A tryptophan, flanked by methionine, isoleucine and proline side chains and ringed by polar loops, marked the binding site on the target, an SH3b domain-containing protein from Asticcacaulis. The binder was a nanobody. All structures and binding effects here came from computation, not from measurement.

Target sequence: MMGFLTALCLMPAGAALAGPAEDAFDTPSKQPVPRWASLRSSEVYARSGPTKENKVLWTYKQKNLPVQIISETKEWRMICDPDGGIAWVSKTMLKSQRSVVSMGAAKIDLLSGPKATAKVKARLNPRSLAALDKCKKDYCRITVGNVDGWVPQKSLWGAQEGAVCKRPDALTRLS

Starting nanobody: QVQLQESGGGLVQPGGSLRLSCAASGTNFRTSALGWYRQAPGKERELVASIYTPVFISYAESVEGRFTISRDNVKNTLYLQMNSLKPEDTAMYYCRDFNHDSWGQGTQVTVSS

Predicted starting complex, target first:
Amino acid sequence: MMGFLTALCLMPAGAALAGPAEDAFDTPSKQPVPRWASLRSSEVYARSGPTKENKVLWTYKQKNLPVQIISETKEWRMICDPDGGIAWVSKTMLKSQRSVVSMGAAKIDLLSGPKATAKVKARLNPRSLAALDKCKKDYCRITVGNVDGWVPQKSLWGAQEGAVCKRPDALTRLS
Amino acid sequence: QVQLQESGGGLVQPGGSLRLSCAASGTNFRTSALGWYRQAPGKERELVASIYTPVFISYAESVEGRFTISRDNVKNTLYLQMNSLKPEDTAMYYCRDFNHDSWGQGTQVTVSS
Repeated sequence: MMGFLTALCLMPAGAALAGPAEDAFDTPSKQPVPRWASLRSSEVYARSGPTKENKVLWTYKQKNLPVQIISETKEWRMICDPDGGIAWVSKTMLKSQRSVVSMGAAKIDLLSGPKATAKVKARLNPRSLAALDKCKKDYCRITVGNVDGWVPQKSLWGAQEGAVCKRPDALTRLS
Repeated sequence: QVQLQESGGGLVQPGGSLRLSCAASGTNFRTSALGWYRQAPGKERELVASIYTPVFISYAESVEGRFTISRDNVKNTLYLQMNSLKPEDTAMYYCRDFNHDSWGQGTQVTVSS
């Protein structure tokens, strides 16, 4: 009767945590990496390194854009964005609230329930930004404007379990 | 605790080269963002170069093209190759681990004609 993975019972309800937990708290924030977050502001500088002296590579203009934090210093976070961009941003420009972006070129049905046969409430344009409520099996409940509904989890960027971007170099853990 | 020790400084003529090393102990060196700073007498400490990975590197404008930052994660060592040295490169050079906010003690570089 051994063989039940107790780690599966410890998965957080939000499905927000990704990756193994062993080194998750060896970070300046005491939070795991990788982890999901979103942009706090409609103007966030993306930099080449974890200081104000490092060059600005580009500027994010979309509040609530989902990002994955993949590395930290005390005041800075290395993030990965939906287009595969990787850069450092100030920790003050991030928030823990979860967001997602719809994937693909086609519209996506926003369903009344977490199953393919549920009624269609609306259709989402490509690259729609939404708040993530929760995921259940293969579906996530999201809110777009004043409408909520269910979409397939794999149709969203920001709802994946585990890392979604390769760190610039493949890093191996050292004990 | 993270301990950082610089070496490789010295006296060199203009146009010369030096290679600085920074040995790290007691930390997750491989996962840290690292940098070199310098401080000339009477001036503020300034960032010279930073590295996270070999493809995620940044340089101060005053040294770009002349200095090369690199790291060896097997030896837990950060490097600064300094070529075409100028008198204005004279300074105490420090390595920094950004993740642990740790500094070395520094190594002196003097470029004199």

Numbering runs sequentially along each chain, not by an antibody scheme, and every mutation was in the nanobody. At the start, its CDR2 residues Tyr52 and Phe56 lay against target Trp88 and Met78, while Phe98 in CDR3 covered target Pro50, Thr51 and Thr73. Each step was built on, and compared with, the best design so far, called the working design.

Step 1 changed threonine 53 to valine, valine 55 to isoleucine and phenylalanine 98 to aspartate, and the variant greatly underperformed in silico. Thr53 had rested on target Pro168 and Asp169, while Val55 had no steady partner. The variant could not be placed reliably. Replacing the packed ring of Phe98 with a charge was a plausible cause, but the mutations were not separated.

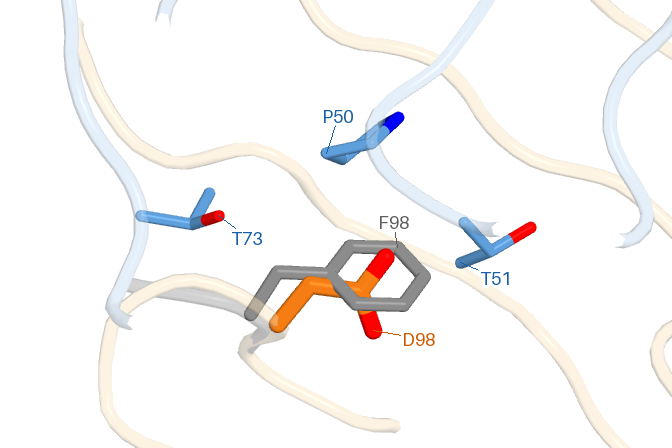
Phenylalanine 98 to aspartate, overlaid on the earlier pose, with the old side chain gray, the new one orange, and target Pro50, Thr51 and Thr73 blue. In every panel, a dashed line is a polar contact in that particular model; a bond that most other predictions lack is treated as absent in the text.

Step 2, threonine 31 to glycine in CDR1, left the prediction about level and was not kept. The threonine had only grazed target Ser71 and Arg167, so there was probably little to lose. Glycine made no steady contact, and binder Asn28 lost its hydrogen bond to target Asp26.

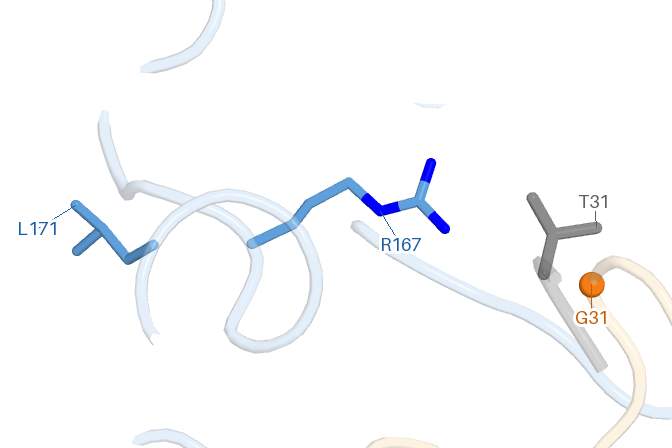
Threonine 31 to glycine, with target Arg167 and Leu171.

Step 3, threonine 31 to asparagine, was favored by the calculation and gave a new working design. Asparagine brushed target Asp169 in place of Ser71 and Arg167. An amide may suit this charged loop, but such light contact did not explain the gain.

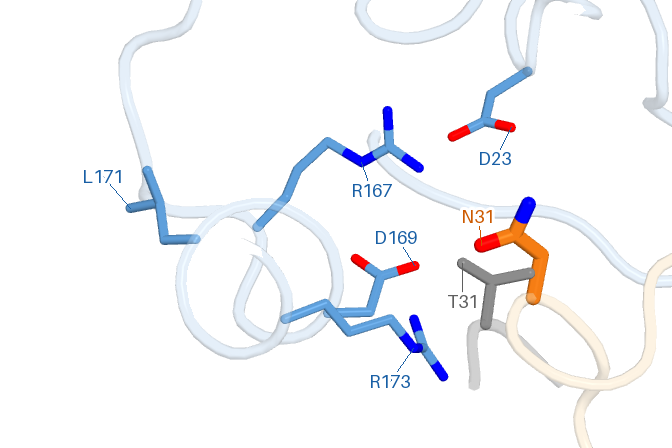
Threonine 31 to asparagine, with target Arg167, Asp169 and Leu171.

Step 4 paired phenylalanine 56 to isoleucine with asparagine 99 to tyrosine, and was predicted to destabilize the complex severely. Phe56 had contacted target Met78, Ile86 and Pro168, while Asn99 had hydrogen-bonded to the backbone of target Glu72 and leaned on Thr73. No dependable pose emerged. The loss of a flat ring at 56, the added bulk at 99, or both could have been responsible.

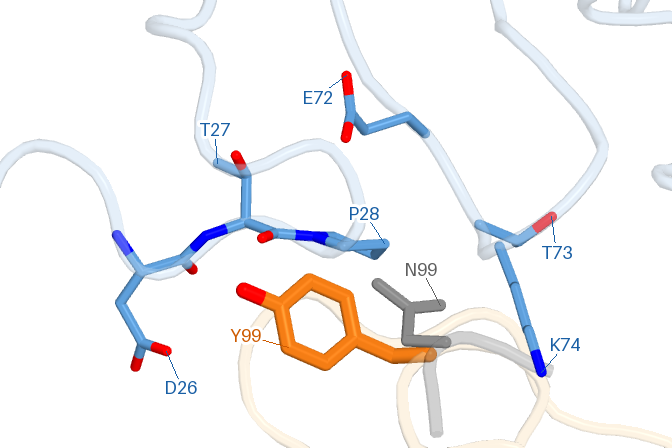
Asparagine 99 to tyrosine, with target Pro28, Glu72 and Thr73.

Step 5, phenylalanine 98 to tyrosine, was expected to give a much weaker binder. The phenyl ring had sat against target Pro50, Thr51 and Thr73, and with a hydroxyl added the nanobody had no convincing placement. This suggested a snug patch with no room or partner for a polar group at the ring's tip.

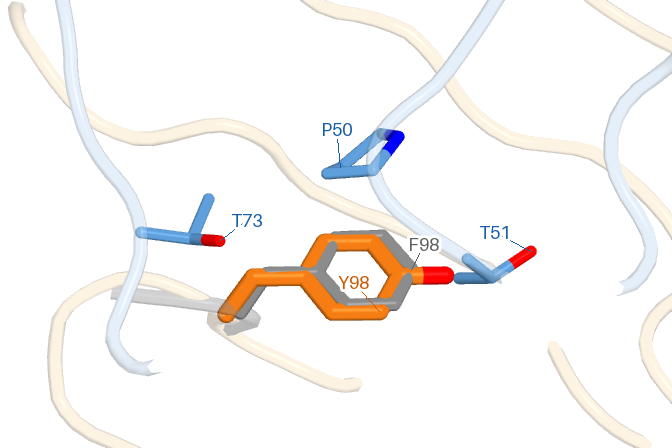
Phenylalanine 98 to tyrosine, with target Pro50, Thr51 and Thr73.

In step 6, serine 58 to aspartate came with histidine 100 to tyrosine, and the modelled interface improved. Both were carried forward. Asp58 retained serine's hydrogen bonds to target Ser48 and Asn54, packed against Ser48 and Lys55, and engaged Lys55 through a salt bridge and a hydrogen bond to its backbone. The backbone of binder Tyr59 also bonded to that lysine. Tyr100 merely skimmed target Asp26, which lost its bond to binder Asn28. The aspartate looked the likelier contributor, although it was not introduced alone.

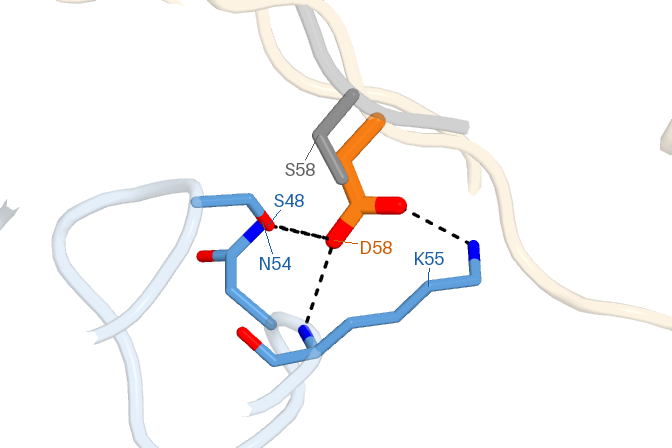
Serine 58 to aspartate, with target Ser48, Asn54 and Lys55.

Step 7, asparagine 99 to threonine, outperformed the working design in silico and replaced it. This CDR3 residue gave up its hydrogen bond to target Glu72 and its contact with Thr73, settling against target Pro28 instead. Threonine's methyl group may suit the proline ring, and a hydrogen bond that competes with water can be worth little.

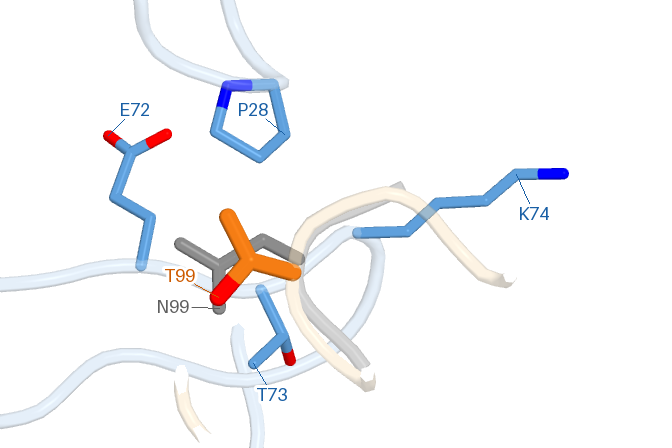
Asparagine 99 to threonine, with target Pro28, Glu72 and Thr73.

Step 8 combined proline 54 to glutamate, tyrosine 59 to threonine and tyrosine 100 to arginine. The set was predicted to stabilize the complex and was kept. Arg100 turned a glancing contact with target Asp26 into a salt bridge, and Thr59 preserved the backbone bond to target Lys55. Pro54 had lacked a steady partner, whereas Glu54 sat near the like charge of target Asp169. Elsewhere, binder Arg30 gained a backbone hydrogen bond to target Arg167, and binder Val55 met target Pro168. These gains presumably outweighed any repulsion, but no single mutation could be credited.

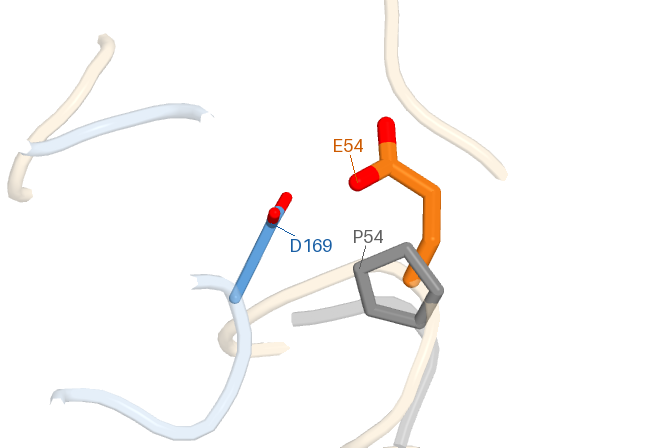
Proline 54 to glutamate, with target Asp169.

With serine 50 to valine and phenylalanine 56 to leucine in step 9, the modelled interface deteriorated sharply. Lacking a hydroxyl, Val50 lost the hydrogen bond to target Asn54 and only grazed that residue and Pro50. Phe56 had spanned target Ser48, Met78, Ile86, Trp88 and Pro168, of which leucine kept just Pro168. Binder Leu47 lost its backbone bond to target Glu53, and binder Val55 left target Pro168. Either mutation could have loosened CDR2.

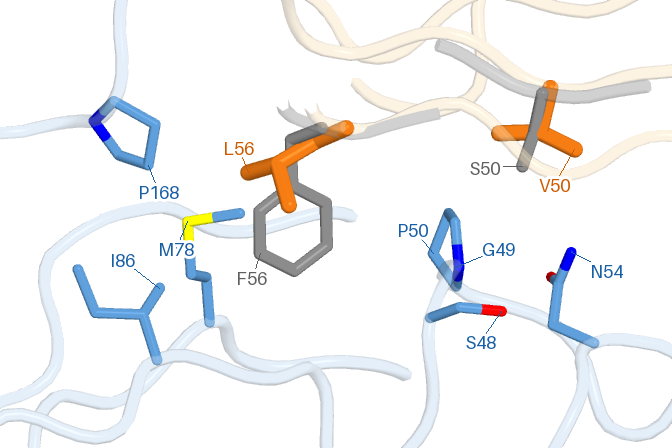
Phenylalanine 56 to leucine and serine 50 to valine, with target Pro50, Asn54, Met78, Ile86 and Pro168.

Step 10 made arginine 30 to tyrosine, glutamate 54 to aspartate and phenylalanine 56 to leucine, a combination strongly disfavored by the calculation. Tyr30 lost the backbone bond to target Arg167, Asp54 lay against target Ala170, and Leu56 scarcely reached target Ser48, Met78 and Trp88. Binder Tyr52 also parted from target Pro168. Thin packing by leucine was again a suspect, though not an isolated one.

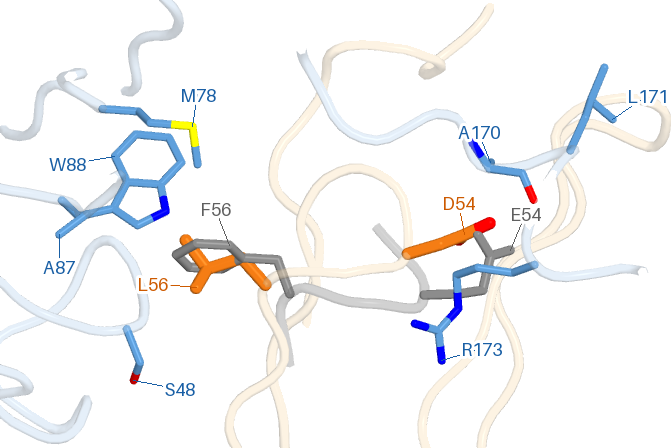
Phenylalanine 56 to leucine and glutamate 54 to aspartate, with target Ser48, Met78, Trp88 and Ala170.

Step 11, phenylalanine 56 to tyrosine with threonine 99 to aspartate, underperformed by a wide margin in silico. Phe56 had occupied the patch around target Trp88, and Thr99 had rested on target Pro28. Both mutations added polarity at largely nonpolar contacts, a possible cost, but there was no trustworthy pose to examine.

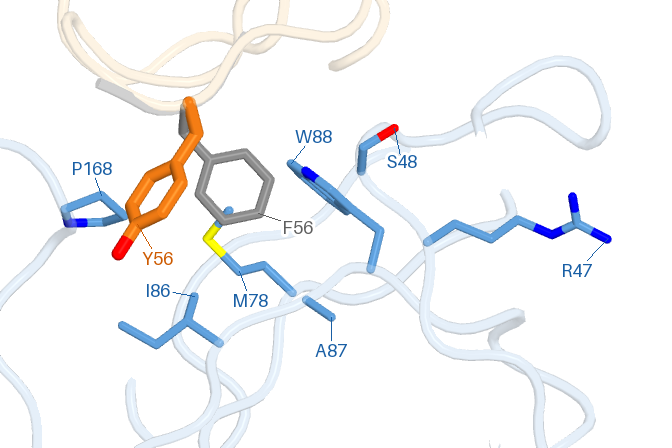
Phenylalanine 56 to tyrosine, overlaid on the earlier pose, with target Met78, Ile86 and Trp88.

Step 12, arginine 30 to aspartate, made no appreciable difference to predicted binding, and the working design stayed. Asp30 had no steady partner, and both the backbone bond to target Arg167 and the salt bridge from binder Arg100 to target Asp26 disappeared. Neither interaction therefore seemed essential.

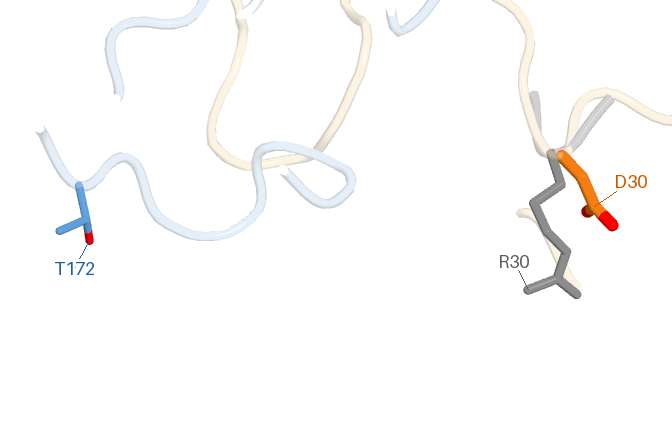
Arginine 30 to aspartate, with target Thr172.

Step 13, aspartate 58 to asparagine, was predicted to destabilize the complex greatly. The carboxylate had tied together target Ser48, Asn54 and Lys55, and the similarly shaped amide yielded no reliable binding mode. Losing the salt bridge probably mattered. Yet neutral serine had supported a pose in earlier designs, so asparagine may also have mismatched the hydrogen-bonding partners there.

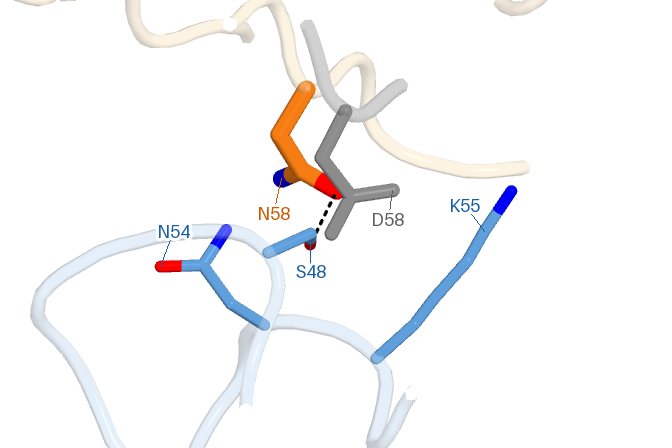
Aspartate 58 to asparagine, with target Ser48, Asn54 and Lys55.

After tyrosine 52 to histidine in step 14, the nanobody was expected to be a far weaker binder. Histidine still hydrogen-bonded to target Ser71 and contacted Ser71, Met78 and Trp88, but it lost tyrosine's hydrogen bond to target Arg167 and its packing against Arg167 and Pro168. Binder Arg30 released that arginine too. The smaller ring apparently could not bridge the target's strands and this loop.

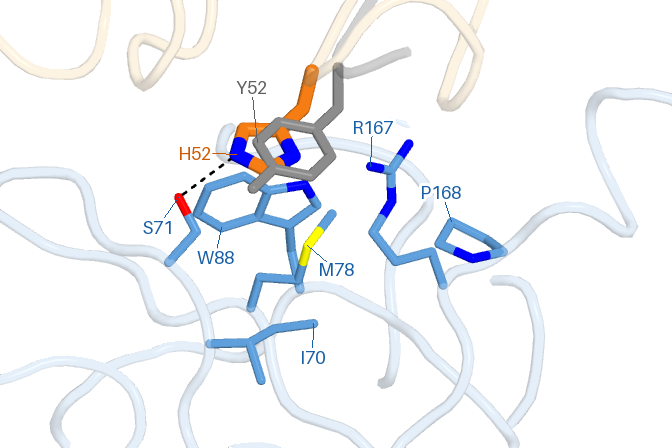
Tyrosine 52 to histidine, with target Ser71, Met78, Trp88, Arg167 and Pro168.

Step 15, phenylalanine 56 to tyrosine on its own, was disfavored by the calculation. Tyrosine stayed on target Met78 and Ile86 but lost Ser48, Trp88 and Pro168, while binder Arg30 and Val55 lost their contacts with target Arg167 and Pro168. The hydroxyl may have displaced the ring. The setback was smaller than in step 11, implying that aspartate at 99 had added to the damage there.

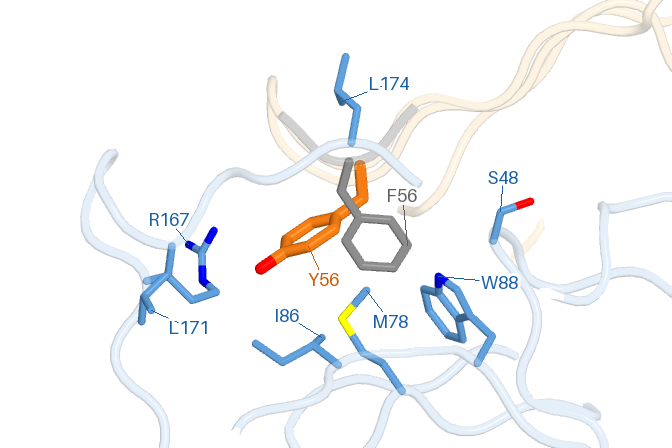
Phenylalanine 56 to tyrosine, with target Ser48, Met78, Ile86 and Trp88.

Step 16 changed phenylalanine 98 to lysine, and the modelled interface deteriorated severely. Without the ring on target Pro50, Thr51 and Thr73, the nanobody could not be positioned with confidence. A flexible, charged chain was probably a poor substitute for a flat, nonpolar face.

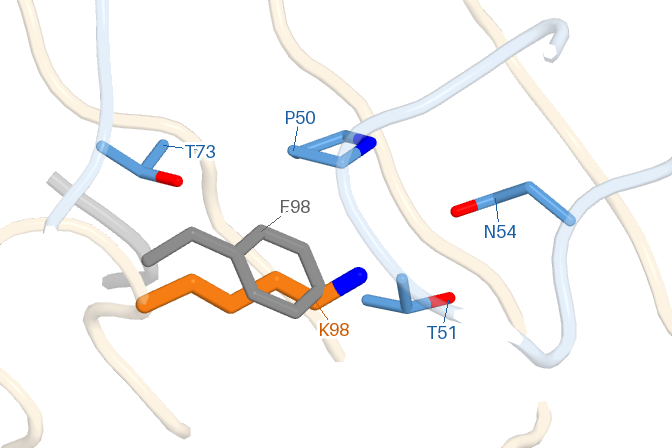
Phenylalanine 98 to lysine, with target Pro50, Thr51, Asn54 and Thr73.

The best design overall was the one from step 8, which far outperformed the starting nanobody in silico and had a confidently predicted interface. It differed from the start by Asn31, Glu54, Asp58, Thr59, Thr99 and Arg100, and in its model Asn31 hydrogen-bonded to target Arg167.

Final nanobody: QVQLQESGGGLVQPGGSLRLSCAASGTNFRNSALGWYRQAPGKERELVASIYTEVFIDTAESVEGRFTISRDNVKNTLYLQMNSLKPEDTAMYYCRDFTRDSWGQGTQVTVSS

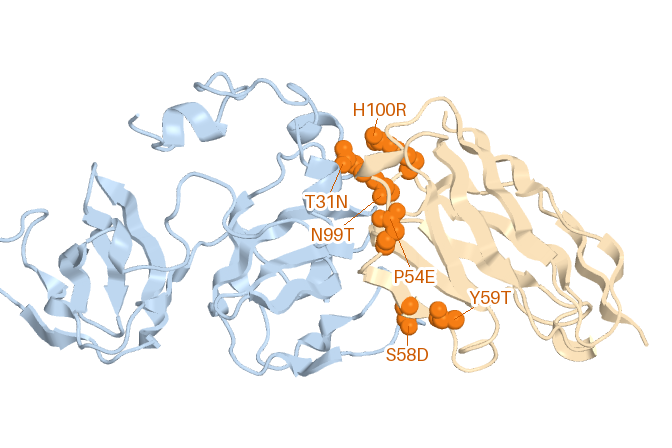
The final complex, with the target pale blue, the binder pale orange and side chains that differ from the start as orange spheres.

For this target, the predictions favored an aromatic core with polar anchors beside it. Binder Phe56 covered the patch at target Met78, Ile86 and Trp88, binder Tyr52 linked target Ser71 to Arg167, and binder Phe98 lay over target Pro50. The preferred anchor was aspartate at binder position 58, facing target Ser48, Asn54 and Lys55, with binder Ser50 also bonding to that asparagine. At the binder's edge, asparagine at 31 and threonine at 99 were favored, while position 30 and the salt bridge from 100 appeared less critical.

The calculations argued against a hydroxyl or charge at binder position 98, tyrosine at 56, histidine at 52 and asparagine at 58. Aliphatic residues at 56, valine at 50, and tyrosine or aspartate at 99 also looked unpromising, although they were seen only alongside other mutations.